Side-chain changes in a nanobody against PqqD

The target is coenzyme PQQ synthesis protein D (PqqD) from Hathewaya histolytica, possibly a single domain of it: MKRGNNIKRNDNFLLYVPHIKHKEWELRKGNIVLFFRHDKVIEKVMAWLFNKPTVTDIKLDKISSQVWLLIDDKKNILEIAEKIRENTKDNLEISSKRLILFLRYLCSKGWIYFTK

The starting binder is a nanobody: QVQLVESGGGLVQAGGSLRLSCAASERTLSNYIMGWFRQAPGKEREFVAAIDWIEGITDYADSVKGRFTISRDNNKNTISLQMNSLKPEDTAVYYCAAFSLLTLRYTAENVQHWGQGTQVTVSS

Structure prediction before any mutation:
Amino acid sequence: MKRGNNIKRNDNFLLYVPHIKHKEWELRKGNIVLFFRHDKVIEKVMAWLFNKPTVTDIKLDKISSQVWLLIDDKKNILEIAEKIRENTKDNLEISSKRLILFLRYLCSKGWIYFTK
Amino acid sequence: QVQLVESGGGLVQAGGSLRLSCAASERTLSNYIMGWFRQAPGKEREFVAAIDWIEGITDYADSVKGRFTISRDNNKNTISLQMNSLKPEDTAVYYCAAFSLLTLRYTAENVQHWGQGTQVTVSS
Repeated sequence: MKRGNNIKRNDNFLLYVPHIKHKEWELRKGNIVLFFRHDKVIEKVMAWLFNKPTVTDIKLDKISSQVWLLIDDKKNILEIAEKIRENTKDNLEISSKRLILFLRYLCSKGWIYFTK
Repeated sequence: QVQLVESGGGLVQAGGSLRLSCAASERTLSNYIMGWFRQAPGKEREFVAAIDWIEGITDYADSVKGRFTISRDNNKNTISLQMNSLKPEDTAVYYCAAFSLLTLRYTAENVQHWGQGTQVTVSS
């Protein structure tokens, strides 16, 4: 349920189209894994000194991975919400508010961006 | 590392109220989606309620909607669960839970950090 004082902004945001910005990712057994390289000289020195990897990863769970895969430069957020409901009917409901929050978080991390 | 400590559990008569609190060791709850699970004897942990940091959006299990209210106090780095109109079937150990901001579905498998639990007992 949306609050009345933000209805116009929230309605407009559902028509935005998300786009993947972070290009280093793979699909592994149904889970999206994002890879982050730490290749700067300082990071290489720290990795050598402390025996740490220069590539780190973040794994999305199954449902978040399905959302990531629906980001195709064409579907707006409303269409993604519809497709997720179709793919998960009977066993899972994700509110449009939760989906918007998730996508905003991905954007704040620089992993996706939006166009109207 | 996040440490979560619950308080406020106890014995209450059916129809009564309790307020649970969860204190977090990290300096701000805004780094997590916070929630509550419960586990009755012989059952699996089940989702009760969650609240996110961005817009304060709440989600509730159907069994507690209208009776329970989750809230947060970012200044005290706590969340609370107000439980009204308690029923014997609400008897369980209640756990504070923290989820990654990447979480879309509130399942026990997605919880990053658990509290130790607090017992709530509702007598007939």

The site is largely helical. The binder's CDR3 loop sets L102 and L104 against mostly hydrophobic target residues and makes backbone hydrogen bonds with target S64 and R98, while CDR2 lies along target K97, L101 and R104. Numbering is sequential along each chain rather than by an antibody scheme, and residues are the binder's unless marked as the target's.

None of these binders has been made or tested, so all structures and binding effects are predictions. Each step modifies the working design, meaning the best so far, and is compared with it.

Step 1. With L to H at position 102 and Y to F at position 106, predicted affinity declines. L102 sits among target L60, F102, Y105 and W111. Histidine keeps the backbone hydrogen bond to target S64 and reaches target I58, but loses target F102 and W111, so a polar ring may suit this greasy pocket less well. F106 lies more closely against target R98 than tyrosine does, while L104 loses target V67. Neither substitution is kept.

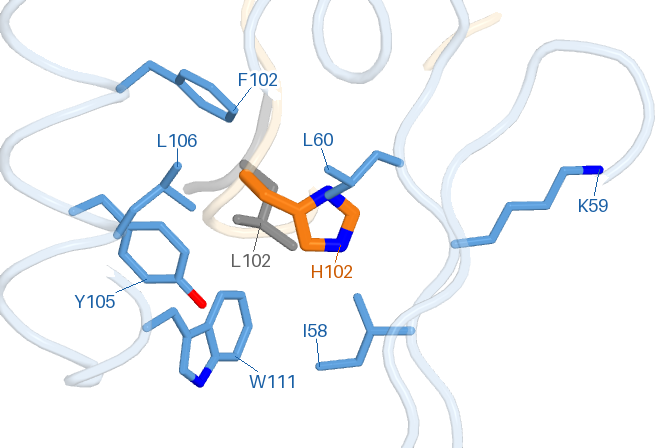
L to H at position 102 near target L60, F102, Y105 and W111, with the old side chain gray, the new one orange and target residues blue. The close-ups each come from a single predicted structure, whose polar contacts are dashed; the text follows the consensus of the predictions, so the two can differ.

Step 2. For I to A at position 33, E to L at position 55 and L to F at position 101, computed binding strength seems far lower than for the working design. No reliable placement emerges, so only the old contacts offer clues. I33 in CDR1 grazes target R98, E55 forms a salt bridge with target R104, and L101 rests on target Y105. The variant removes bulk, removes a charge and adds a ring all at once, and their effects cannot be separated.

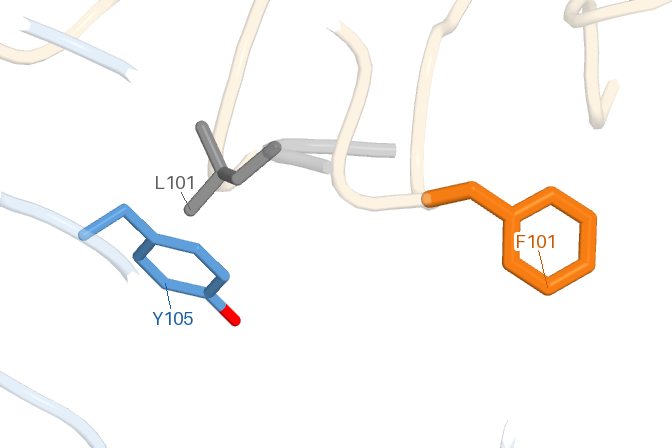
L to F at position 101 beside target Y105, overlaid on the earlier pose.

Step 3. With I to Y at position 54, E to Q at position 55 and L to Y at position 102, the binder is predicted to grip the target worse. Y54 only brushes target R104, and neutral Q55 trades the salt bridge for contact with target L101. Y102 keeps most of leucine's partners and adds target I58, but misses target F102. As in step 1, a ring at 102 fits without an overall gain, and L104 loses target V67.

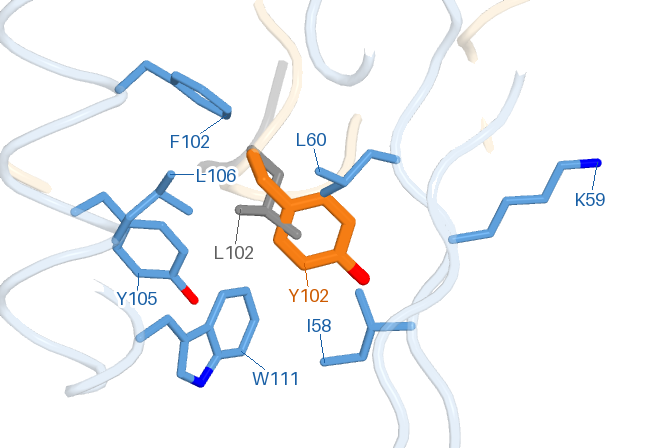
L to Y at position 102 among target I58, L60, F102, Y105 and W111.

Step 4. Probably, I to E at position 33, L to I at position 104 and R to Y at position 105 leave the binder binding much less tightly. The model cannot settle on a complex. L104 normally nestles among target I63, S64, V67, I94, R98 and F102, and isoleucine, which branches nearer the backbone, may fit that space poorly. The new charge at 33, or replacing R105 where it touches target L92, could also be responsible.

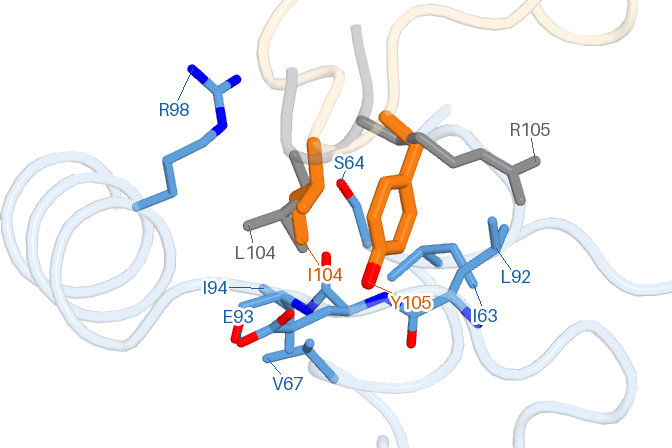
L to I at position 104 and R to Y at position 105, with target I63, V67, L92 and I94.

Step 5. If D to N at position 52, I to F at position 57 and L to A at position 102 are made, the binder is expected to bind far worse. Its position on the target becomes uncertain. Alanine would leave much of the pocket around L102 empty, a plausible cost. CDR2 changes too, since D52 rests on target L101 and I57 on target K97, where a rigid ring may be awkward.

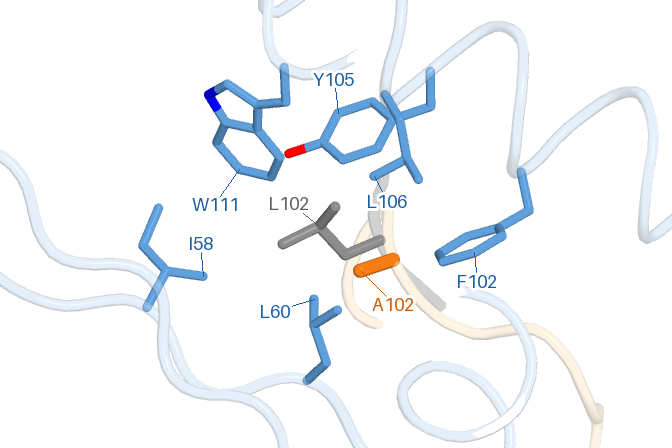
L to A at position 102, with target L60, F102, Y105 and W111.

Step 6. T to E at position 103 with L to Y at position 104 is strongly unfavorable for predicted binding. There is no dependable structure to inspect. T103 hydrogen bonds to target R98 through the backbone, so an acidic side chain is not assured of a salt bridge there. Tyrosine is larger and more polar than L104 and may crowd its hydrophobic surroundings.

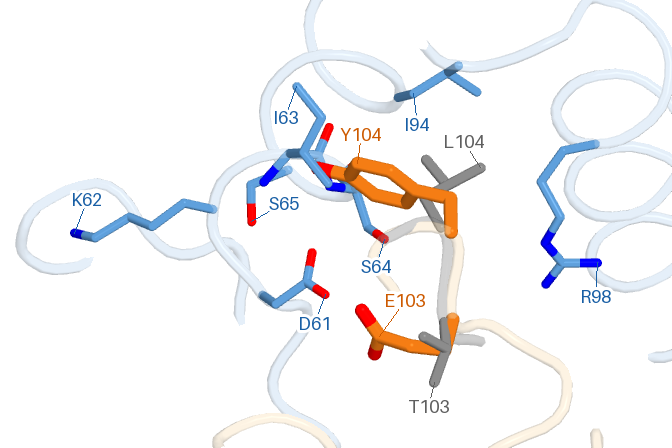
T to E at position 103 and L to Y at position 104 near target D61, I63, I94 and R98, overlaid on the earlier pose.

Step 7. With L to E at position 102, R to L at position 105 and N to D at position 110, modelled affinity falls sharply. No convincing binding mode remains. E102 would put a charge into a hydrophobic pocket, and D110 would turn a hydrogen-bond partner of target D61 into a like charge. Losing R105 makes the loop more negative still.

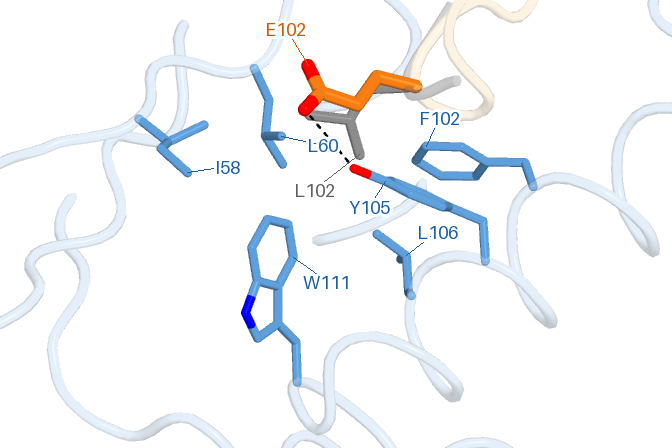
L to E at position 102, with target L60, F102, Y105 and W111.

Step 8. For D to S at position 52 and L to F at position 101, predicted binding strength is higher than for the working design, and this variant takes its place. S52 still touches target L101, and F101 keeps both the backbone bond to target R98 and the contact with target Y105. Removing a charge beside a leucine and setting a ring against a tyrosine are both plausible benefits. The gain comes even though E55 exchanges its salt bridge for contact with target L101, L102 loses target F102, and N110 loses its bond to target D61. F101 also appears in step 2, so its companions evidently matter.

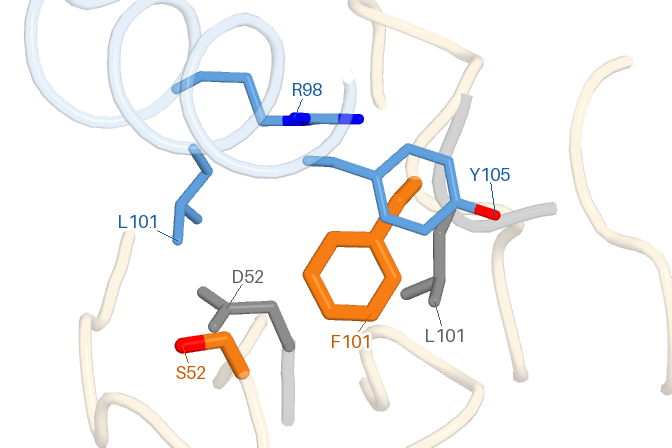
D to S at position 52 and L to F at position 101, with target R98, L101 and Y105.

Step 9. With I to V at position 57, F to V at position 101 and L to S at position 104, the modelled binder grips the target far worse. It finds no well-defined seat. All three substitutions shrink hydrophobic side chains in contact with the target: I57 on target K97 and L101, F101 on target Y105, and L104 in its pocket, which now includes target L99. Lost nonpolar packing is the likely reason.

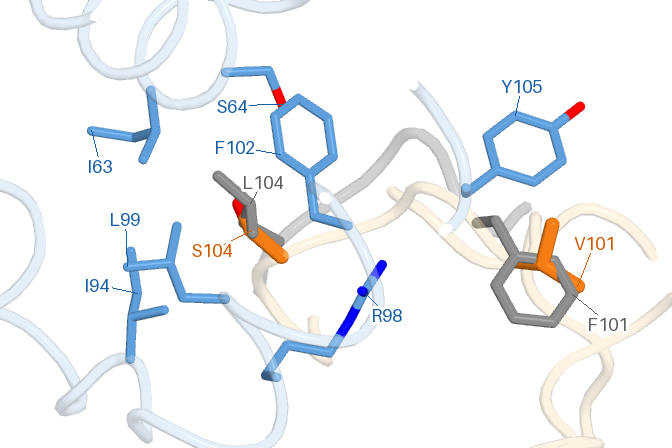
F to V at position 101 and L to S at position 104 near target I63, I94, F102 and Y105, overlaid on the earlier pose.

Step 10. T to I at position 58, L to T at position 102 and T to S at position 103 probably leave binding much weaker, according to the prediction. The resulting arrangement is too uncertain to read. In the working design these residues make backbone hydrogen bonds to target K97, S64 and R98, respectively. New side chains could disturb them by altering loop shape, and threonine offers target Y105 less nonpolar surface than L102 does.

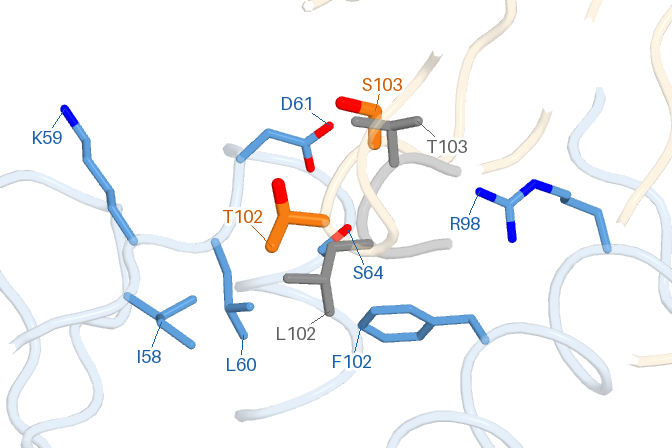
L to T at position 102 and T to S at position 103, with target L60, S64, R98 and F102.

Step 11. If I to D at position 57, L to V at position 104 and Y to D at position 106 are made, the binder is predicted to bind far worse. No trustworthy complex forms. I57 lies against target K97 and L101, and Y106 against target R98. Aspartate might look attractive near lysine or arginine, but it gives up the surface that can lie along their long side chains. Valine probably underfills the space around L104 as well.

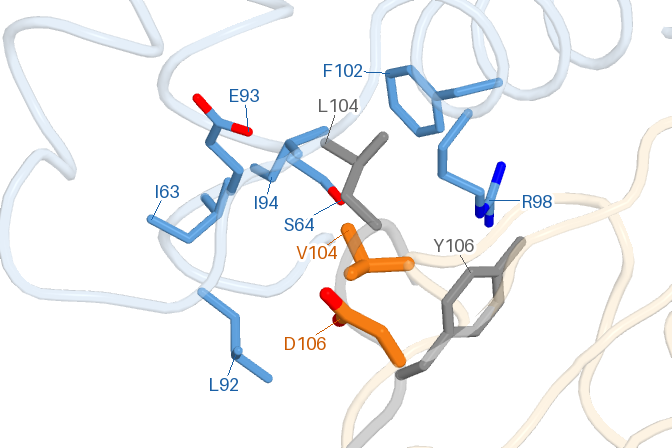
L to V at position 104 and Y to D at position 106 near target I63, I94, R98 and F102, overlaid on the earlier pose.

Step 12. S to G at position 100, F to K at position 101 and L to A at position 102 are together strongly unfavorable for computed binding. Here the complex remains readable. G100 loses serine's light touch on target R98, and K101 stays on target Y105 but drops the backbone bond to target R98. A102 retains target S64 and Y105. W53 gains target L101 and Y105, while E55 loses target L101 and I57 loses target K97. A looser loop and a positive charge near target R98 may both contribute.

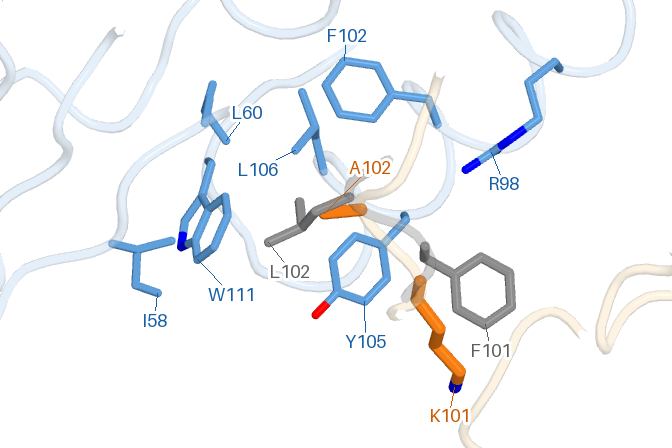
F to K at position 101 and L to A at position 102, with target L60, R98, F102 and Y105.

Step 13. With T to A at position 58, F to D at position 101 and Y to N at position 106, predicted affinity drops steeply. The model cannot place the binder with any assurance. The rings that lie on target Y105 and R98 both become short polar groups, which presumably cover them poorly. The effect of alanine on the backbone bond from position 58 to target K97 is unknown.

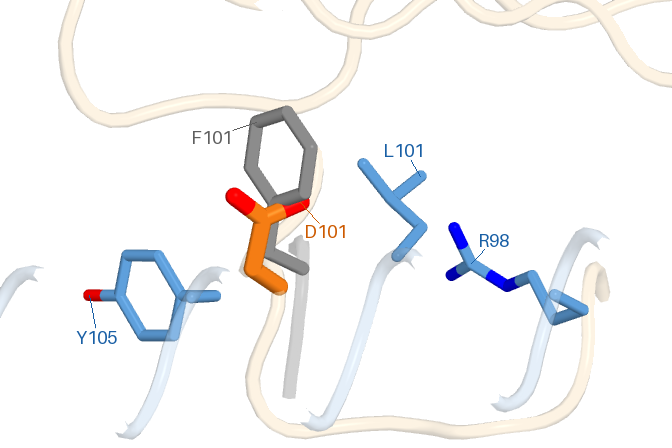
F to D at position 101, with target R98, L101 and Y105.

Step 14. For L to F at position 29, D to E at position 59 and S to D at position 100, computed binding strength is higher than before, and this becomes the working design. D59 only skims target S95, K97 and R98, whereas the longer E59 hydrogen bonds to target S95. D100 turns a marginal contact with target R98 into a backbone hydrogen bond, and its charge may suit that basic neighbor. I33 gains target L101, and L104 loses target V67. Position 29 makes no lasting target contact with either side chain, so its contribution is unclear.

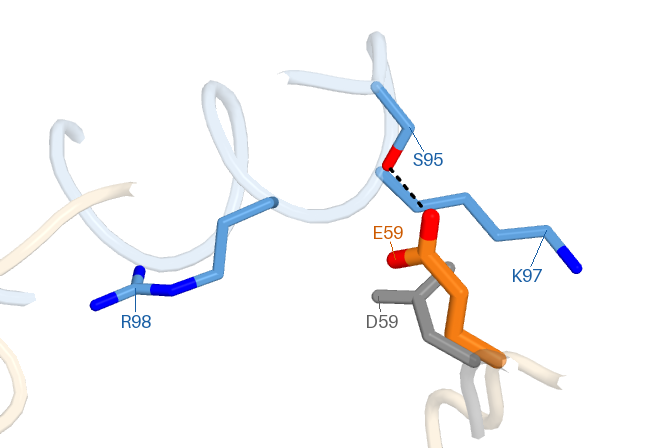
D to E at position 59, with target S95, K97 and R98.

Step 15. With E to D at position 55, I to E at position 57 and L to W at position 104, the binder is expected to grip the target far worse. Its placement is unresolved. In the working design E55 forms a salt bridge with target R3, which a shorter acid might not reach. E57 puts a charge beside target L101, and tryptophan may be too large for the space between target I63, R98 and F102.

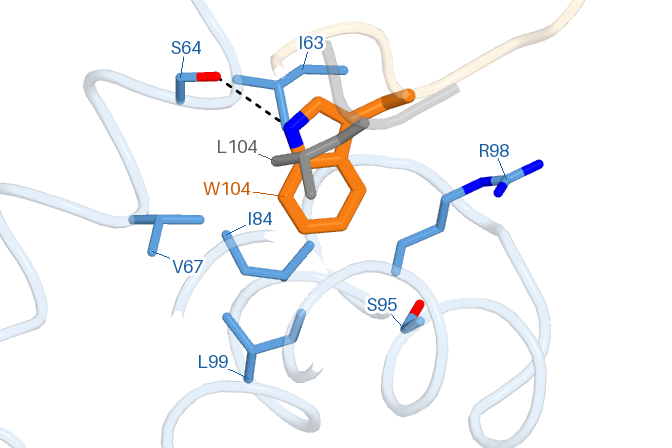
L to W at position 104, with target I63, S64, V67, R98 and L99.

Step 16. Probably, S to R at position 52, F to L at position 101 and R to E at position 105 leave the modelled binder binding less tightly. The binder shifts on the target. R52 still touches target L101, while binder L101 keeps target Y105 but loses target R3 and the bond to target R98. E105 stays on target I63 and makes a backbone bond to target D61, but brings two negative charges together. I33 loses its contacts and T58 its bond to target K97. The gains, including a salt bridge from E59 to target R98, apparently do not compensate.

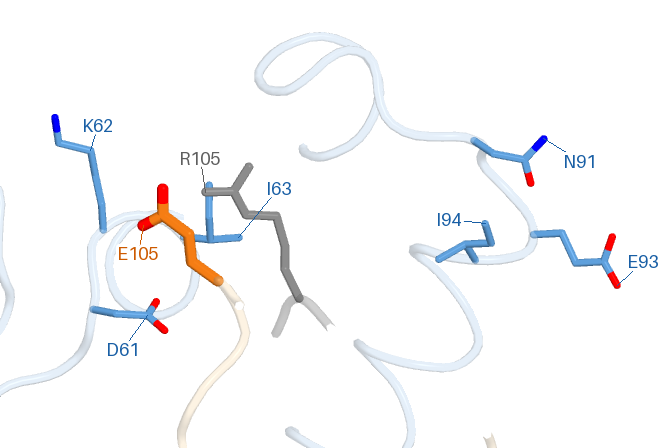
R to E at position 105, with target D61, K62 and I63.

Step 17. If E to D at position 55 and T to R at position 107 are made, predicted binding is far worse. No clear docking position survives. As in step 15, aspartate may be too short to span target R3 and L101. T107 has no regular target contact, so the contacts cannot explain any effect of arginine there.

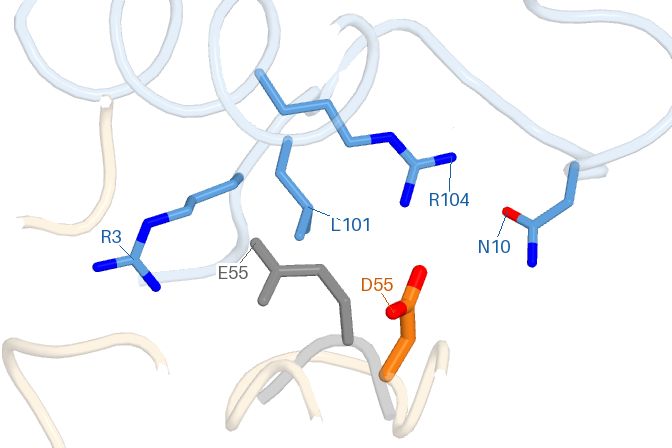
E to D at position 55 near target R3, L101 and R104, overlaid on the earlier pose.

Step 18. T to A at position 103, Y to A at position 106 and T to S at position 107 are strongly unfavorable for modelled binding. The structure is again unreliable. Alanine removes the ring that lies on target R98, and trimming both threonines may loosen the loop that holds the backbone bond from position 103 to that same arginine.

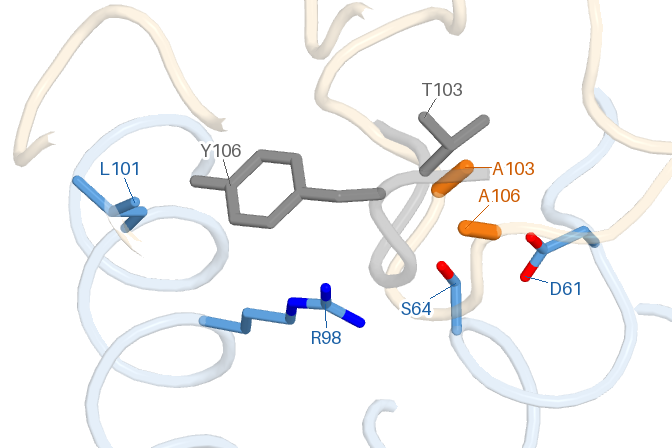
T to A at position 103 and Y to A at position 106, with target D61, S64 and R98.

Step 19. With E to Y at position 59 and L to A at position 102, expected affinity declines greatly. The prediction yields no credible complex. Tyrosine replaces the acid that bonds to target S95, and alanine offers target Y105 less surface. Every variant carrying A102 does much worse, although each includes other changes.

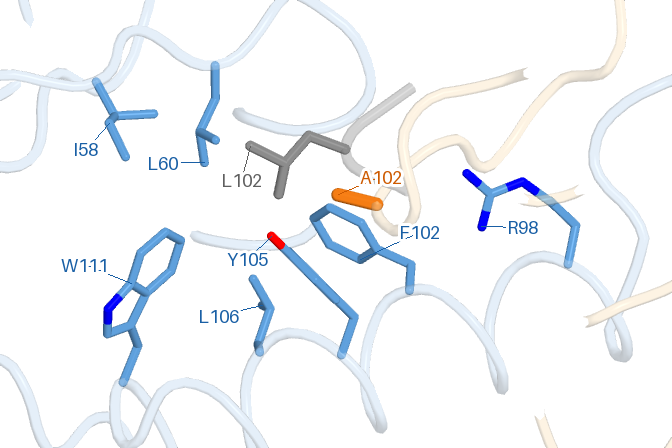
L to A at position 102 near target L60, F102, Y105 and W111, overlaid on the earlier pose.

The best design overall comes from step 14 and carries the substitutions of steps 8 and 14: QVQLVESGGGLVQAGGSLRLSCAASERTFSNYIMGWFRQAPGKEREFVAAISWIEGITEYADSVKGRFTISRDNNKNTISLQMNSLKPEDTAVYYCAAFDFLTLRYTAENVQHWGQGTQVTVSS

It is predicted to bind far better than the starting nanobody, with moderate confidence in the modelled interface.

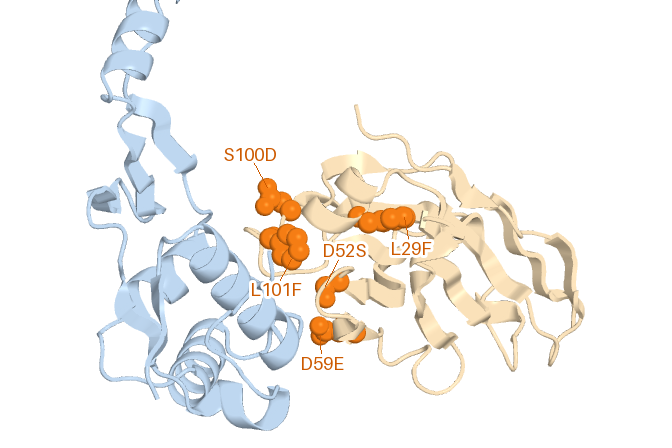
The whole final complex, with the target pale blue, the binder pale orange and side chains that differ from the start as orange spheres.

What does this target want from a binder? Every step combines substitutions, so the preferences are inferred. The predictions favor a hydrophobic CDR3 tip, with F101 and L102 against target Y105 and L104 among target I63, R98 and F102. Leucine looks especially well suited to 104, where every replacement, larger or smaller, comes with a large predicted loss. Backbone bonds from D100, F101 and T103 to target R98, and from L102 to target S64, hold this loop in place. An aromatic ring at 106 covers target R98, and R105 rests on target I63.

Around that core, the predictions favor I33, a small neutral S52 and I57 against target L101, T58 for its backbone bond to target K97, and the reach of glutamate at 55 and 59 toward target R3 and S95. They disfavor charged or much smaller side chains at 57, 101, 102 and 106, aspartate at 55, replacing T103, and new acids near target D61.